Fitting a minibinder to a carrier domain-containing protein

This site on a carrier domain-containing protein from Intrasporangiaceae posed a problem of mixed chemistry. A helix and its tail offered leucines to cover, but beside them lay acidic groups, an arginine and a histidine, which can be costly to shield from water without a partner.

Target sequence: MTPDKARTIYLKAVRKVAPDADLEAVRAGADVRYVCHLDPPRFCSFVGRLSELAGFEVHLDDADADSLRTIDDAVRFLVNESSRLTLLGLHTAG

Starting binder, 82 residues: PSPEEREEAHNRSRIRRRTLRENTADMSVEDMNEMRAFLEENEEETKDLIERFQKIVDPDSEEARAIFLELKRRWLAARAAA

All structures and changes in binding described here were predicted, not measured. Initially, the binder's first helix met target Glu57, Asp64, Glu81 and Arg84, while its other helices gathered around target Val79 through Leu90. Each step modified the best design so far, called the parent sequence.

Modeling suggested that, upon R17K + R36M + F53V + L71M, the binder lost affinity. Binder Arg17 had formed a salt bridge with target Glu81, Arg36 had hydrogen-bonded to target Ser83 and Thr86, and Phe53 and Leu71 had rested against target Leu88. The variant had no reliable pose, so the loss could not be traced, and the starting design was kept.

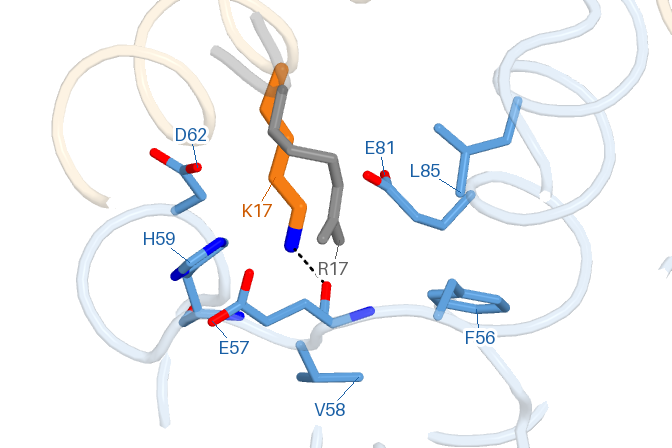
R17K near target Glu57, Glu81 and Leu85, with the old side chain gray, the new one orange and target residues blue. The close-ups each come from a single predicted structure, whose polar contacts are dashed; the text follows the consensus of the predictions, so the two can differ.

The predicted annotation for H10Y was affinity-enhancing. Binder His10 had only grazed target Glu57 and His59, whereas tyrosine packed against both and hydrogen-bonded to the backbone of target Leu60. Its longer reach and terminal hydroxyl probably suited this loop. Binder Arg16 and Leu20 also gained packing, and the variant became the parent sequence.

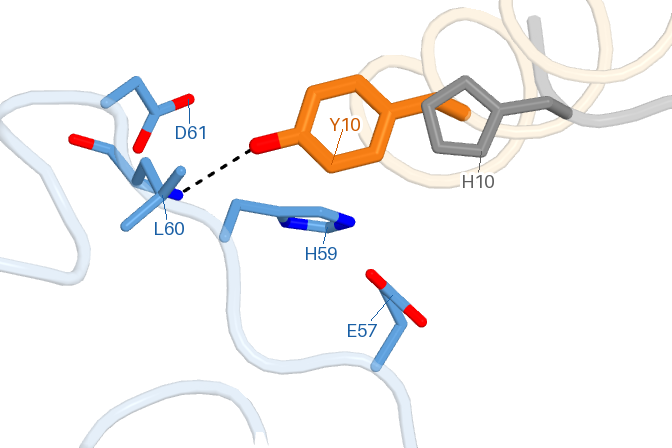
H10Y beside target Glu57, His59 and Leu60.

The predicted effect of F53L was that binding became neither stronger nor weaker. Binder Phe53 had covered target Leu88 and Leu90, while leucine just brushed Leu88. The aromatic ring therefore seemed dispensable, but the replacement was not adopted.

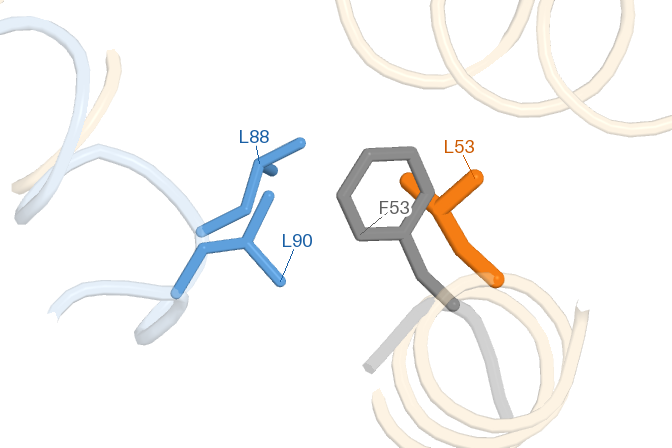
F53L with target Leu88 and Leu90.

With R17W + L20R + T24Q + A77E, the binder likely ranked far below the parent sequence. Binder Arg17 had paired with target Asp64 and Glu81, Leu20 had packed on target Arg84 and Leu85, and Thr24 had hydrogen-bonded to that arginine. Binder Ala77 had no lasting contact. Placing another positive charge near target Arg84 may have hurt, but no dependable pose emerged to support that guess.

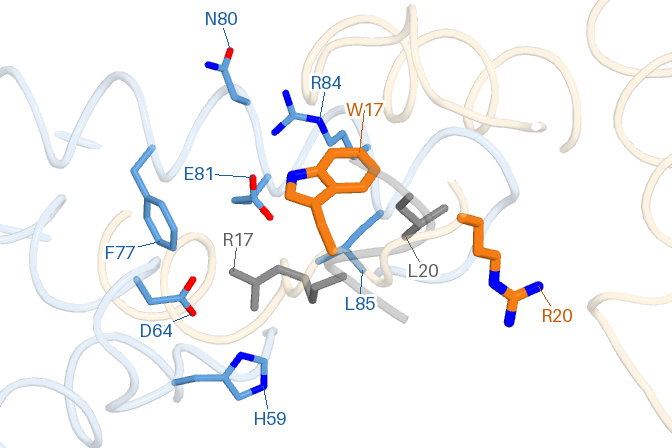
R17W and L20R near target Glu81, Arg84 and Leu85, with the variant overlaid on the earlier pose.

Modeling suggested that, upon S13R + R21H + V29L + F53L, the binder lost much of its affinity, and its placement became uncertain. Binder Ser13 had hydrogen-bonded to target His59, Arg21 had bridged target Asp64 and Glu81, and Val29 had been marginal. Since F53L alone had appeared neutral, suspicion fell on the other replacements.

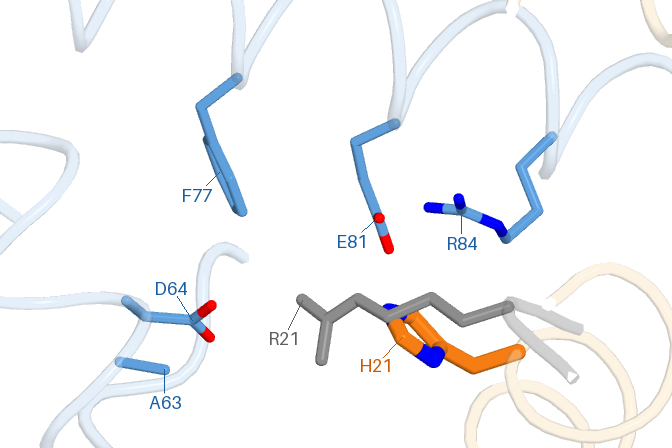
R21H near target Asp64, Glu81 and Arg84.

For Y10V + R14N + M35L + L71D, the predicted annotation was strongly affinity-reducing. The step removed binder Tyr10 from the target loop and the charge that Arg14 had offered target Asp61. It also altered Met35, against target Leu87, and put an acid in place of Leu71, against target Leu88. Any of these could have mattered, and no convincing complex was found.

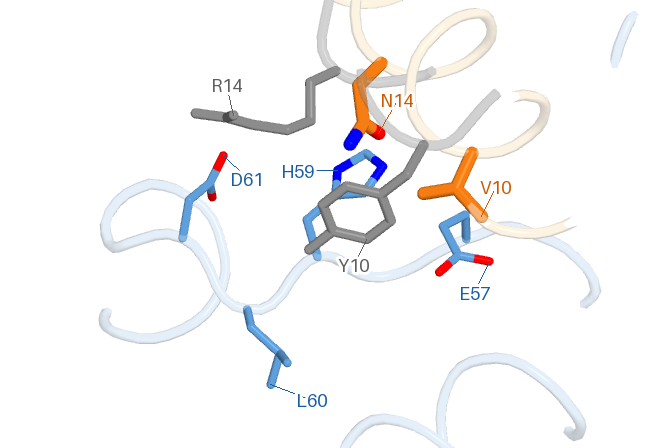
R14N and Y10V near target His59, Leu60 and Asp61, with the variant overlaid on the earlier pose.

The computed effect of R17Y + M35F + A37V + Q54L was much weaker binding. Tyrosine could not reproduce the salt bridges of binder Arg17, nor leucine the hydrogen bonds from Gln54 to the backbone of target Leu88 and Gly89. Phenylalanine added bulk near target Leu87, while binder Ala37 had made no steady contact. Without a trustworthy pose, the cause stayed open.

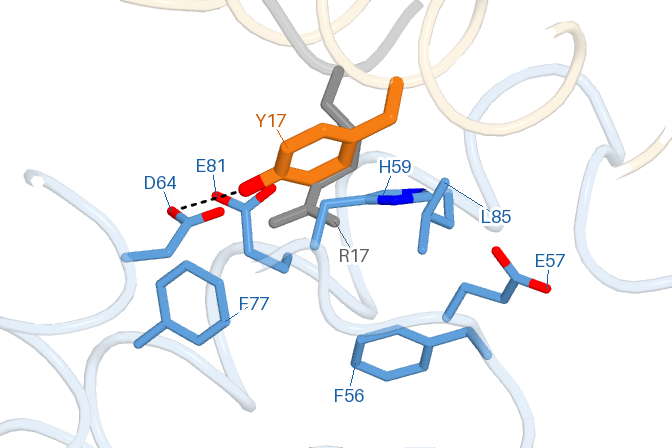
R17Y near target His59, Asp64 and Glu81.

With R36N, the binder likely ranked below the parent sequence. Binder Arg36 had hydrogen-bonded to target Thr86 and the Ser83 backbone. Asparagine, though polar, was apparently too short, and only skimmed target Thr86, Leu87 and Leu88. Binder Leu20 also lost its packing on target Arg84 and Leu85.

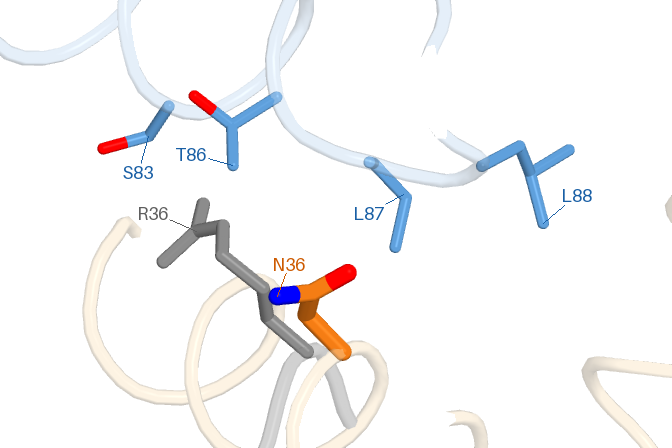
R36N with target Ser83, Thr86 and Leu87.

Modeling suggested that R36L also cost affinity. Leucine packed on target Thr86 and Leu87 but offered no hydrogen bonds, and binder Arg16, Arg17 and Leu20 each lost contact with a partner. Taken together, the two replacements suggested that this position benefited from both length and a polar tip. Arg36 stayed.

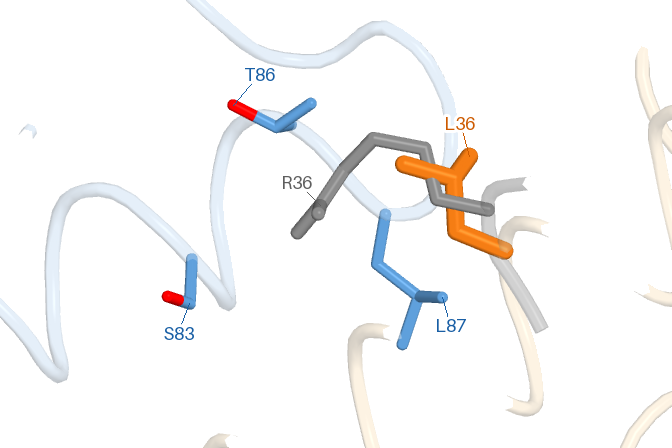
R36L with target Ser83, Thr86 and Leu87.

The predicted annotation for R17M + A25K + F53I + P59V was strongly affinity-enhancing. Binder Met17 gave up arginine's salt bridges and hydrogen bonds but packed against target His59, Glu81, Arg84 and Leu85. Charged side chains have nonpolar stems, which a flexible methionine can plausibly cover. Binder Ile53 kept contact with target Leu88, while Lys25 and Val59 made no lasting contact. Binder Leu20 now reached target Leu88 too, as Phe68 let go of it. No replacement could take sole credit, and all four entered the new parent sequence.

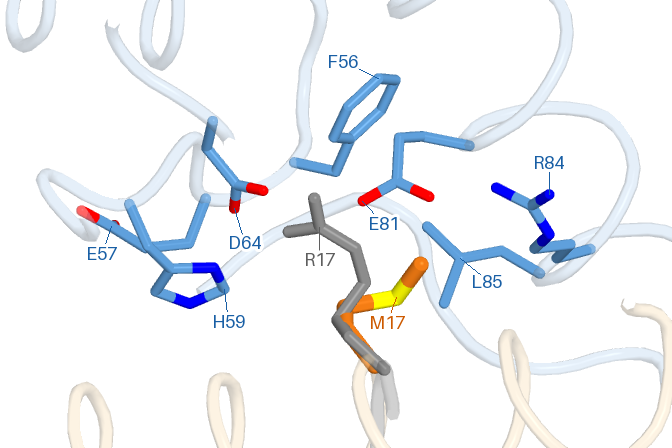
R17M among target His59, Glu81, Arg84 and Leu85.

The expected effect of Y10E was much weaker binding. Glutamate scarcely met target Glu57 and His59, and the tyrosine's bond to the target Leu60 backbone was gone. Repulsion from the acidic loop may have compounded the loss of the ring.

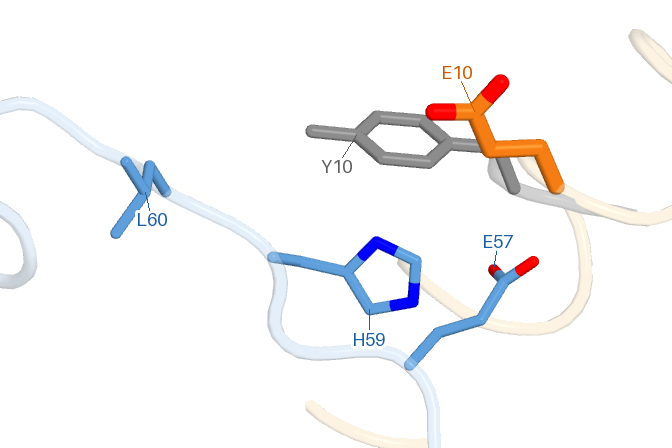
Y10E beside target Glu57, His59 and Leu60.

With L20F, the binder likely ranked far below the parent sequence. Binder Leu20 had nestled among target Arg84, Leu85, Leu88 and Leu90. Phenylalanine is also hydrophobic, so size or shape was the probable obstacle, though no reliable pose was available to confirm crowding.

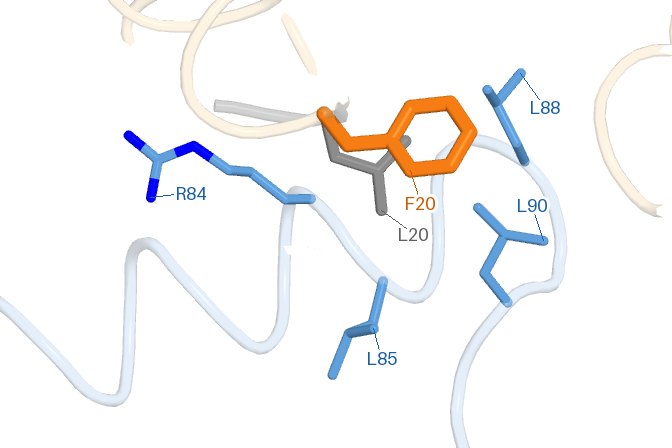
L20F among target Arg84, Leu85, Leu88 and Leu90.

Modeling suggested that, upon Y10L + L20Y + R21K + L39Q, the binder lost a great deal of affinity and had no well-defined pose. The step removed the ring and hydroxyl of binder Tyr10 and again put an aromatic group at position 20. Lysine preserved the charge of binder Arg21, and Leu39 had only brushed target Leu87, but their effects could not be separated from the rest.

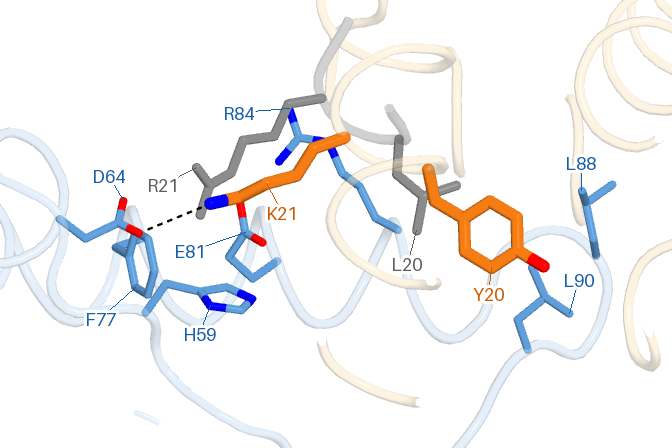
R21K and L20Y near target Asp64, Glu81, Arg84 and Leu88.

For M17N, the predicted annotation was strongly affinity-reducing. Asparagine kept contact with target His59 and hydrogen-bonded to Glu81, but no longer covered Arg84 or Leu85. Even a new salt bridge from binder Arg18 to target Asp61 did not compensate. Packing by a long side chain seemed to matter more here than a hydrogen bond.

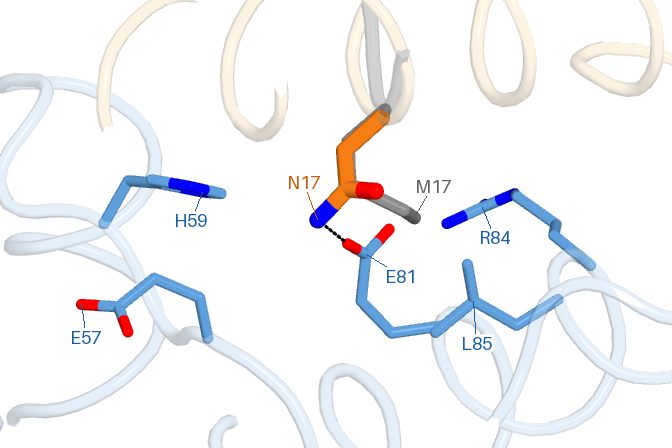
M17N among target His59, Glu81, Arg84 and Leu85.

The predicted effect of P3L + M17Y + N23L + Q54L was much weaker binding. Binder Tyr17 hydrogen-bonded to target Glu81 and packed on Leu85, but missed His59 and Arg84. Binder Leu54 traded glutamine's bonds to the target backbone for packing on Leu88 and Leu90, while positions 3 and 23 stayed out of steady contact. Binder Tyr10 and Arg14 lost their polar links to the target loop, hinting that the first helix had shifted.

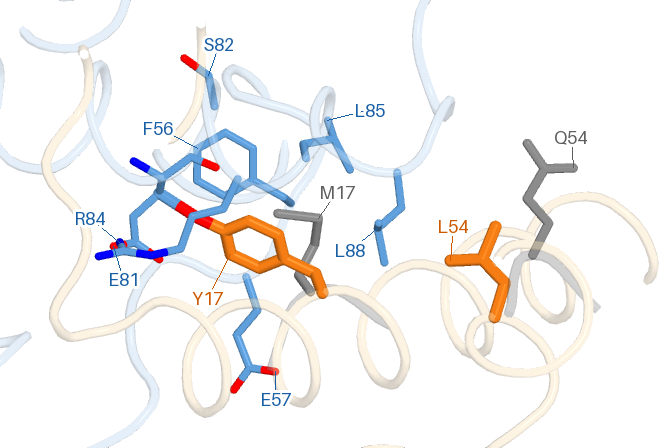
M17Y and Q54L near target Glu81, Leu85 and Leu88, with the old binder overlaid on the new pose.

With V29I, the binder likely ranked below the parent sequence. Isoleucine retained valine's contact with target Val79 and added Asn80, but binder Met17 lost target Arg84. The extra carbon may have nudged the binder, although the contacts did not clearly explain the decline.

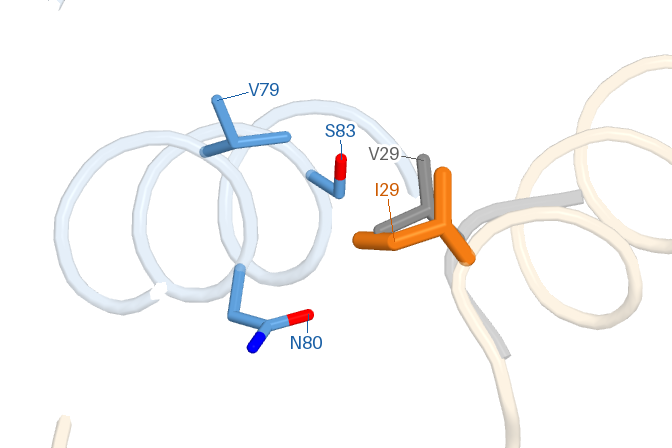
V29I beside target Val79, Asn80 and Ser83.

The best design overall carried H10Y + R17M + A25K + F53I + P59V. It had a confidently modeled interface and was predicted to bind far better than the start.

Final binder: PSPEEREEAYNRSRIRMRTLRENTKDMSVEDMNEMRAFLEENEEETKDLIERIQKIVDVDSEEARAIFLELKRRWLAARAAA

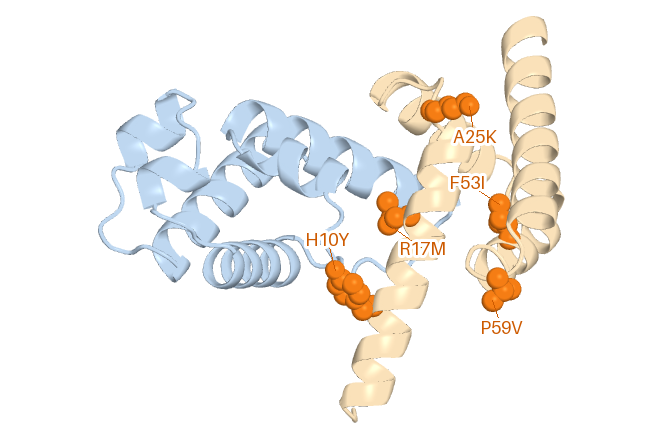
The final complex, with the target pale blue, the binder pale orange and side chains that differ from the start as orange spheres.

For this target, the predictions favored tyrosine at binder position 10, lying on target Glu57 and His59 and bonding to the Leu60 backbone. They favored a long, flexible side chain at 17, methionine in the best design, and leucine at 20, where the target's leucines met Arg84. Arginine was preferred at binder position 36 and valine at 29, while an aliphatic residue sufficed at 53. Arg36 ended up packing on target Thr86 and Leu87, so its reach may have mattered more than its earlier hydrogen bonds.

Around these, the best model retained binder Ser13 and Arg14 at the target loop, Arg21 against target Asp64 and Glu81, Met35 on target Leu87, and Gln54 on the backbone of the target's tail, though none was tested alone. The predictions argued against an acid at binder position 10, a short polar residue at 17, an aromatic ring at 20, extra bulk at 29 and a shorter side chain at 36.